# Side-chain preferences of a minibinder against an addiction module antidote protein

The minibinder covered a surface of the addiction module antidote protein that ran from an extended N-terminal loop across the adjoining helices to a loop later in the chain. Aromatic residues and alanines made up much of this surface, with polar and charged side chains alongside them.

Target sequence: MPIETAPFDAADYLGTPEAQAEYLAAALETGDTADITRALGTLSRARGMSRVAEEAGISRVGLYKAVSENGDPRLSTLLGVARALGLRLTVLPAE

Starting binder, a helical chain of 65 residues: SKERDKLFRIAIFLLSNFAKNVKKKGKDEAMKILKKSAAKSEVGKKDPALFADFLKKHSDWINSQ

Folding the sequences together gives this model.
Amino acid sequence: MPIETAPFDAADYLGTPEAQAEYLAAALETGDTADITRALGTLSRARGMSRVAEEAGISRVGLYKAVSENGDPRLSTLLGVARALGLRLTVLPAE
Amino acid sequence: SKERDKLFRIAIFLLSNFAKNVKKKGKDEAMKILKKSAAKSEVGKKDPALFADFLKKHSDWINSQ
């Protein structure tokens, strides 16, 4: 019997707040803006782009741009999106 | 466990970056980035079998990209 495989969709793995927080934390640890905005995009699509935009207080077009690979959201937008995802950003000392 | 869940989330993040990198940079470069990133990652260092099993689960999809 061949080994059964499945298509990959990150959204299938991100159904709990804990999973979503850990996923964003992994992106933040890279320090790469594109990785961070892509992770926010993945989480926003999983929750619903229109819902996230509404809860973050921005337009759908604004959200789409902010979470694109080339996005560079303002700090207020980043914090608003995180809050809309039910997440709170915090810091730890570096190693 | 919480540690295993954390490592699993890193694996998910790495594979989702692979999908984006295929579109932007082509499959060969995306594979190089995936391997390099995995080797540096906490999941690759602490539980490479978990990462390998995760990739095996999605191997047909990876190969089709």

All structures and binding outcomes described here were computational predictions, and none was measured. Each design was made from the best one so far, called the incumbent, and compared with it.

## H58M

In the binder's fourth helix, H58 hydrogen-bonded to the backbone of target A6 and P7 and to target Y13, while resting against A6, F8 and Y13. Mutation to methionine decreased predicted affinity. The design could not be placed reliably on the target, so its contacts were unknown. Methionine offers little hydrogen bonding, which suggested that the site needed a polar group.

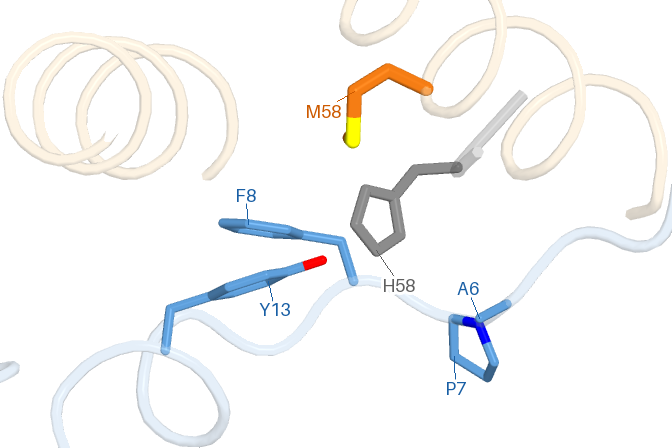
H58M laid onto the incumbent's pose, with the old side chain in gray, the new one in orange and target A6, P7, F8 and Y13 in blue. The close-ups each come from a single predicted structure, whose polar contacts are dashed; the description keeps to bonds found in a majority of the models.

## D5L

Binder D5, which only grazed target E22 from the first helix, was changed to leucine. Predicted affinity was essentially unchanged, and the starting design remained the incumbent. The leucine found no lasting partner, probably because the position lay at the margin of the interface.

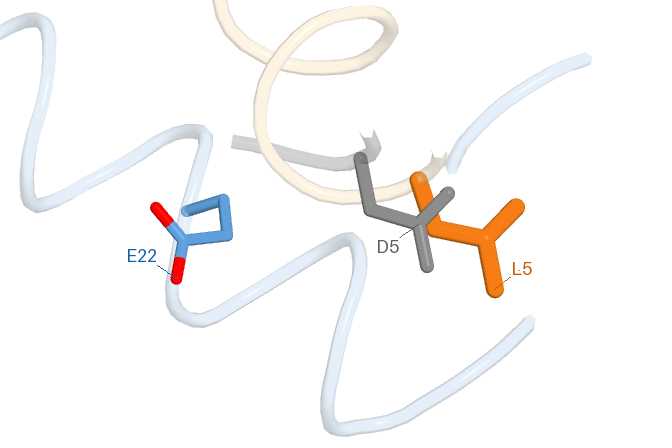
D5L beside target E22.

## H58L

Leucine replaced binder H58, the residue that bonded to both the target's loop backbone and its Y13. Predicted affinity decreased, and no dependable binding arrangement emerged. Leucine's side chain cannot form hydrogen bonds, and together with methionine it implied that hydrophobic bulk alone was insufficient here.

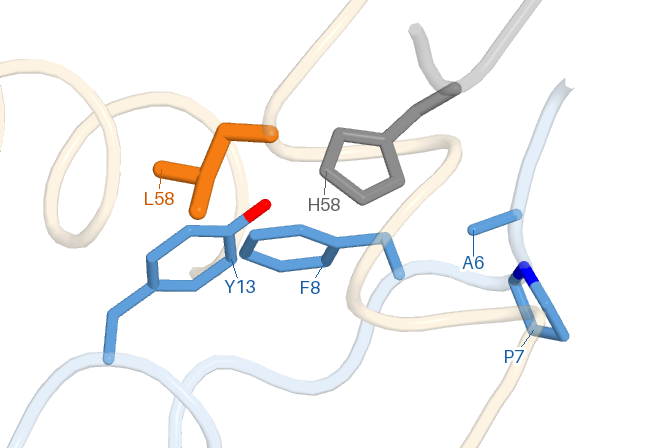
H58L superimposed on the incumbent's pose, with target A6, P7, F8 and Y13.

## D5A

Binder D5, with its glancing contact to target E22, was shortened to alanine. The mutation made no appreciable difference to predicted affinity and was not kept. Alanine also just brushed E22, so any repulsion between the two acidic residues had apparently cost little.

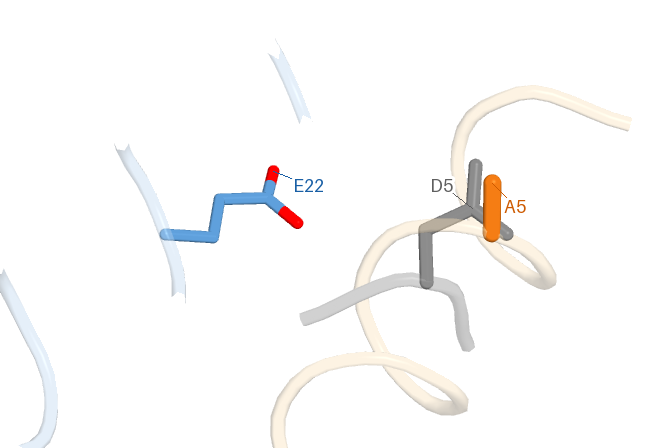
D5A beside target E22.

## K20H

Further along the first helix, binder K20 lay against target R38 and was mutated to histidine. Predicted affinity increased, and this design became the incumbent. H20 stayed against R38 and formed hydrogen bonds to both R38 and target E69, although binder K24 lost its packing against E69. A largely neutral ring that can both donate and accept hydrogen bonds probably suited this mixed-charge site better than a positive lysine next to an arginine.

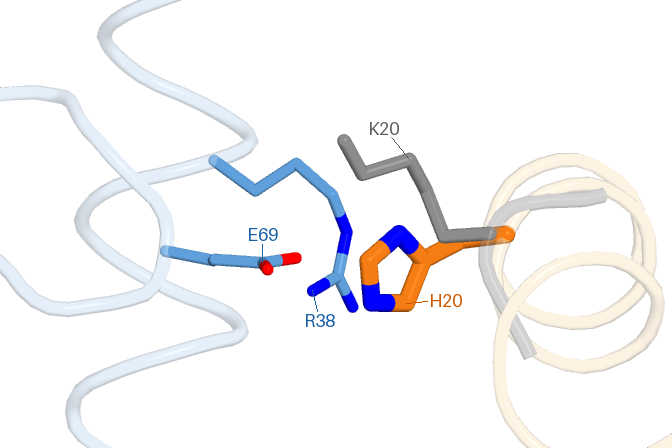
K20H with target R38 and E69.

## S37R

Arginine was introduced in the second helix at binder S37, which had no persistent contact with the target. Predicted affinity held level, so the serine was retained. R37 formed a salt bridge with target D35, and binder I12 gained contact with target A10, but binder N17 lost its hydrogen bond to target R38. These changes may have cancelled, and exposed salt bridges often contribute little in any case.

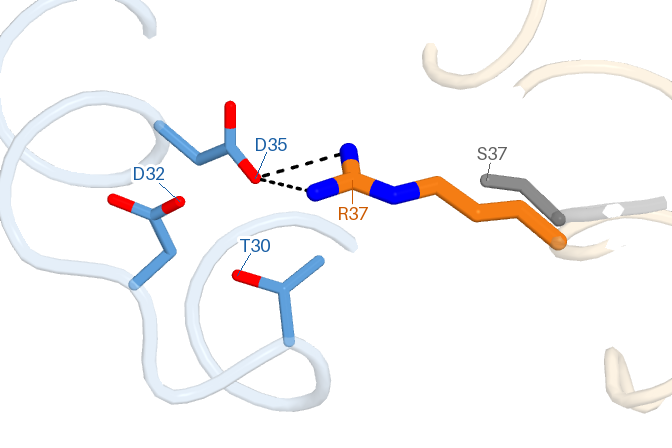
S37R with target T30, D32 and D35.

## D5L

The leucine mutation at binder position 5 was repeated on the incumbent carrying K20H, in which D5 had no regular target partner. Predicted affinity stayed about the same, and the mutation was set aside. L5 likewise made no sustained contact. Binder K24 regained its packing against target E69, without evident benefit.

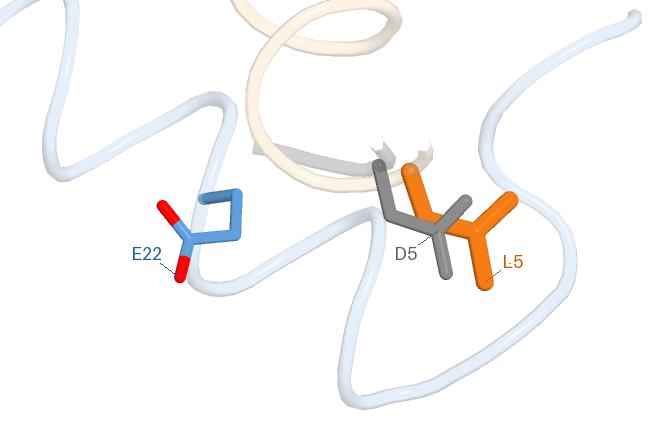
D5L in the K20H background, near target E22.

## F54W

Binder F54, in the fourth helix, sat against target F8 and Y13 and was enlarged to tryptophan. The result was a decrease in predicted affinity. W54 reached the same aromatic residues, but its neighbours suffered: binder K57 lost its hydrogen bond to target Y13, and binder H58 lost both its bond to the backbone of target P7 and its packing against Y13. The larger ring probably crowded a closely fitted network.

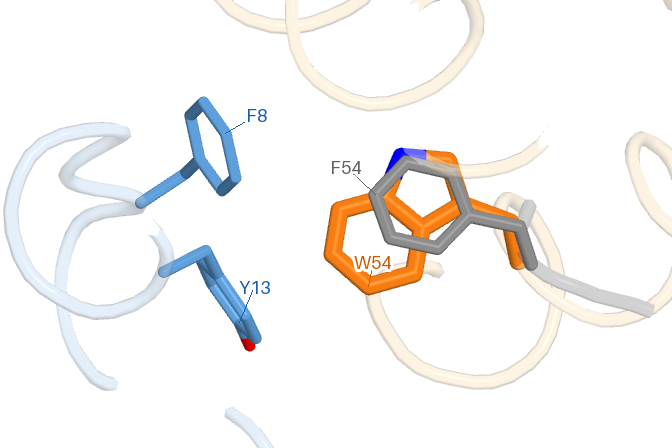
F54W with target F8 and Y13.

## W61V

In the same helix, binder W61 covered target P7 and F8. Substituting valine decreased predicted affinity. V61 still touched both residues, yet binder S16 and F54 lost contact with target F8, and the backbone hydrogen bond between binder K57 and target A6 disappeared. The broad indole ring may have held the target's loop in a position that other binder residues relied on.

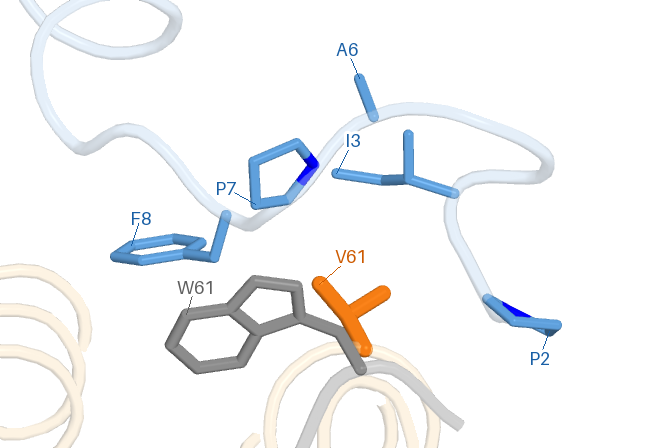
W61V with target P2, I3, A6, P7 and F8.

## I10W

Binder I10, a first-helix residue that scarcely reached target A26, was mutated to tryptophan. There was no clear change in predicted affinity, and the incumbent stood. W10 spread over target A26, E29 and T30, while binder E42 came close to the similarly charged target E29. That repulsion may have offset the added packing, or packing at this edge may simply have been worth little.

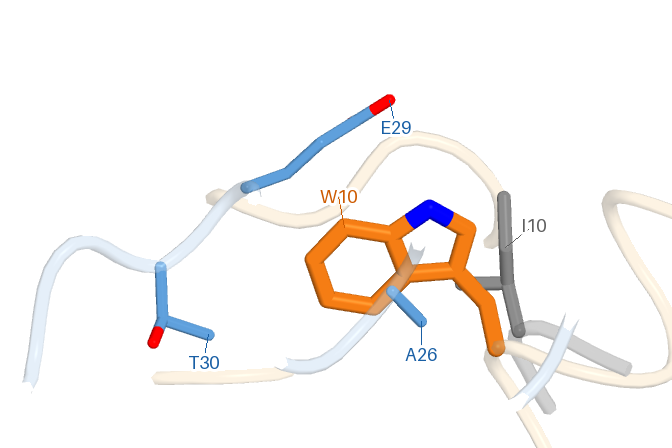
I10W with target A26, E29 and T30.

## I12R

Arginine took the place of binder I12, which pointed from the first helix into the cluster of target F8, Y13 and Y23. Predicted affinity decreased sharply. The complex could not be modelled with confidence, leaving no new contacts to inspect. A long, charged side chain was probably hard to accommodate among these rings, where it would have had to shed water without a compensating charge.

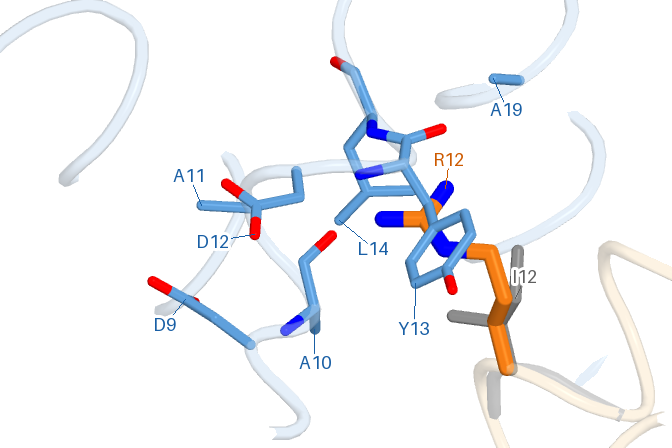
I12R laid onto the incumbent's pose, with target D9, A10, A11, D12, Y13, L14 and A19.

## R9L

One helical turn earlier, binder R9 leaned on target A19 and E22 and was changed to leucine. A large increase in predicted affinity followed, and the design, now R9L+K20H, became the incumbent. L9 kept both contacts and added target Y23, while binder I12 gained contact with target A10. Arginine had formed no salt bridge with E22 despite their proximity. The site therefore seemed to reward nonpolar packing, which leucine could supply without the cost of partly burying a charge.

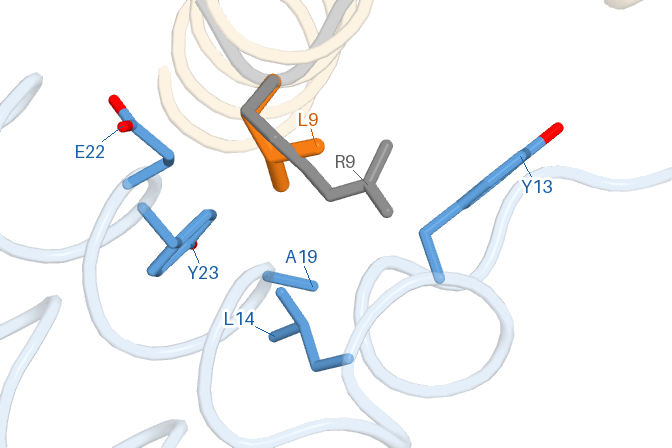
R9L with target Y13, L14, A19, E22 and Y23.

## L9Y

Binder L9, in contact with target A19, E22 and Y23, was in turn mutated to tyrosine. Predicted affinity decreased, so leucine stayed. Y9 retained A19 and E22 but touched target L14 in place of Y23. Its long, rigid ring and polar tip probably fitted the site less well than a compact aliphatic group.

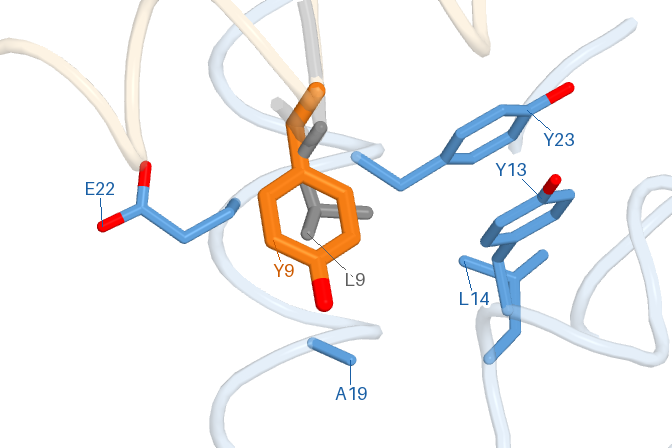
L9Y with target Y13, L14, A19, E22 and Y23.

## I12V

Binder I12, now nestled among target F8, A10, Y13 and Y23, was trimmed to valine. This increased predicted affinity and made R9L+I12V+K20H the incumbent. V12 touched the same residues, and binder L9 lost its contact with target Y23, so the contacts did not explain the gain. One reading, consistent with the arginine result, was that a tight hydrophobic pocket accepted the smaller side chain with less strain.

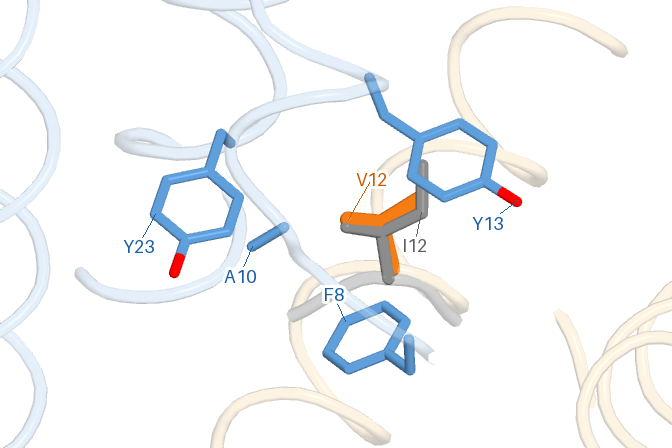
I12V among target F8, A10, Y13 and Y23.

## W61L

Leucine was substituted for binder W61, the residue lying over target P7 and F8. Predicted affinity decreased relative to the incumbent. L61 reached only F8, and the losses extended along the loop: binder K56 and D60 no longer packed against target I3 and T5, respectively, and binder H58 lost its bond to the backbone of target P7. Like valine, leucine appeared too small to support the loop as tryptophan did.

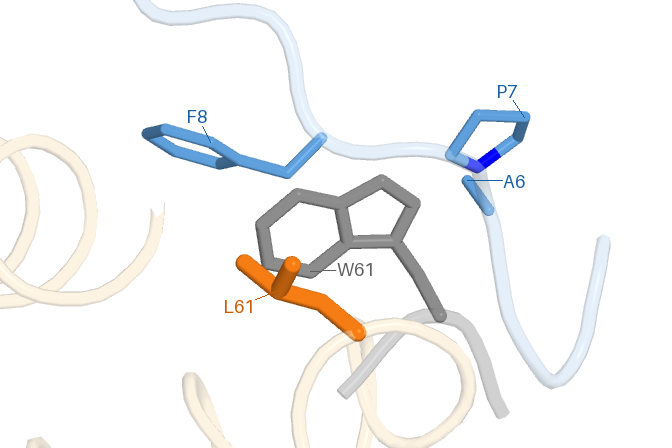
W61L with target A6, P7 and F8.

## F8Y

The binder's own F8, in the first helix, met target Y13 and was changed to tyrosine. Predicted affinity was little affected, and phenylalanine was carried forward. Y8 made the same contact, suggesting that the ring did the packing and the added hydroxyl was merely tolerated.

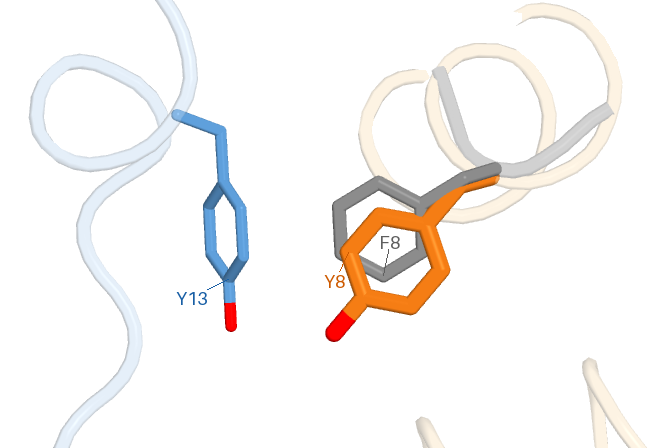
Binder mutation F8Y beside target Y13.

## H58E

Glutamate replaced binder H58, which bonded to the backbone of target A6 and P7 and to Y13, and also lay against target F8. Predicted affinity remained comparable, and the incumbent kept its histidine. E58 lost the backbone bonds but preserved the contact with F8 and the hydrogen bond to Y13. Elsewhere, binder L9 gained packing against target Y23 and binder H20 against target E69, whereas binder V12 and S16 drew away from target F8, and S16 stopped packing against Y23.

Set beside methionine and leucine, glutamate suggested that a hydrogen bond to target Y13 was the more important feature of this position, although the surrounding rearrangements may also have contributed.

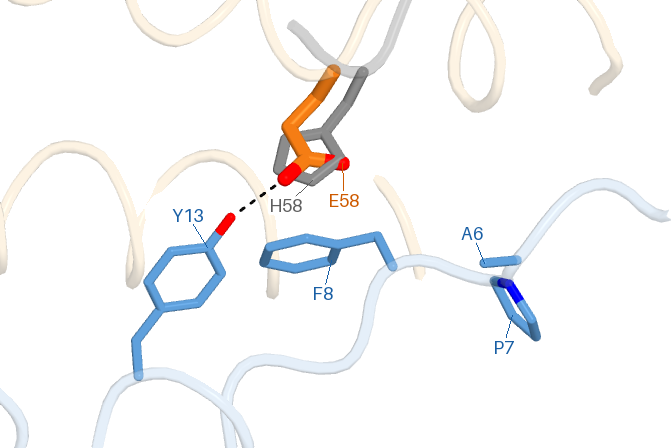
H58E with target A6, P7, F8 and Y13.

## F13V

From the first helix, binder F13 spanned target Y23, A26, A27, T30 and D35. Its mutation to valine produced a steep decrease in predicted affinity. V13 reached only Y23 and A26, and binder S16 lost its packing against Y23. Alanines leave shallow hollows on a helix surface, and the phenyl ring had probably filled one that valine could not.

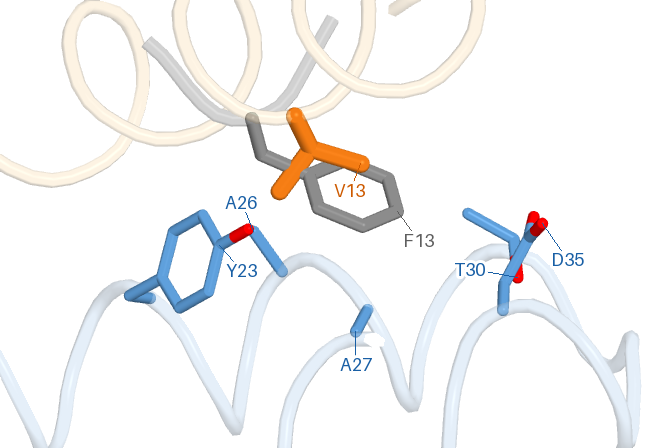
F13V with target Y23, A26, A27, T30 and D35.

## S59K

Binder S59, in faint contact with target T5 from the fourth helix, was mutated to lysine. Predicted affinity hardly moved, and the mutation was not adopted. K59 lay against T5, and binder L9 regained contact with target Y23. A flexible side chain at the rim probably buried too little surface to matter.

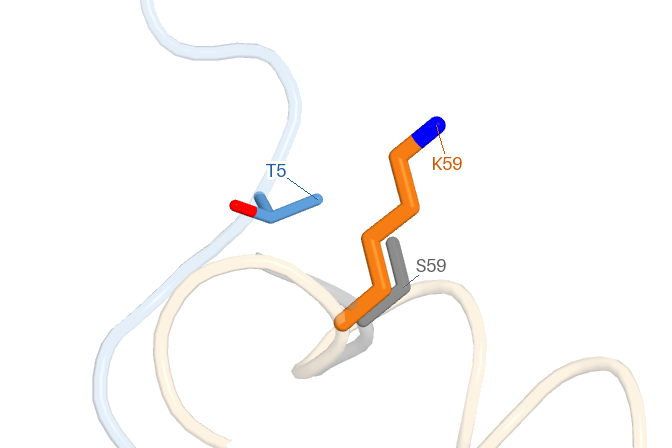
S59K beside target T5.

## R9L+I12V+K20H and the preferences of the target

The best design overall carried R9L+I12V+K20H. Its predicted affinity was far higher than that of the starting design, and its interface was modelled with confidence.

Final sequence: SKERDKLFLIAVFLLSNFAHNVKKKGKDEAMKILKKSAAKSEVGKKDPALFADFLKKHSDWINSQ

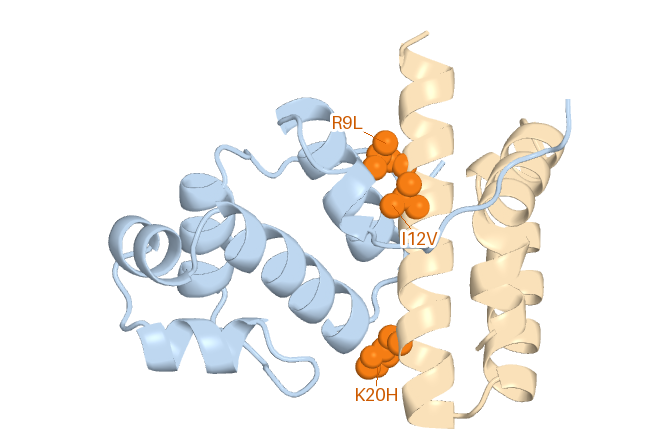
The whole final complex, with the target in pale blue, the binder in pale orange and the side chains changed by R9L+I12V+K20H as orange spheres.

On the binder's first helix, the predictions favored nonpolar side chains matched in size to their sites: leucine at position 9 against target A19 and E22, the smaller valine at 12 among target F8, A10, Y13 and Y23, and a phenyl ring at 13 over target A26 and A27. Beyond these the interface turned polar, and histidine was preferred to lysine at binder position 20, beside target R38 and E69. Binder S16, N17 and K24 also made polar contacts, although they were never varied.

On the fourth helix, the predictions favored residues that held the target's N-terminal loop and Y13: phenylalanine at binder position 54, tryptophan at 61, and a hydrogen-bonding side chain at 58, where histidine and glutamate performed similarly. The mutations tried at binder positions 5, 8, 10, 37 and 59 made little difference, even when they added contacts. The choices to avoid in the binder, as judged by predicted affinity, were arginine at 9 or 12, oversized rings at 9 or 54, smaller aliphatic residues at 13 or 61, and a nonpolar side chain at 58.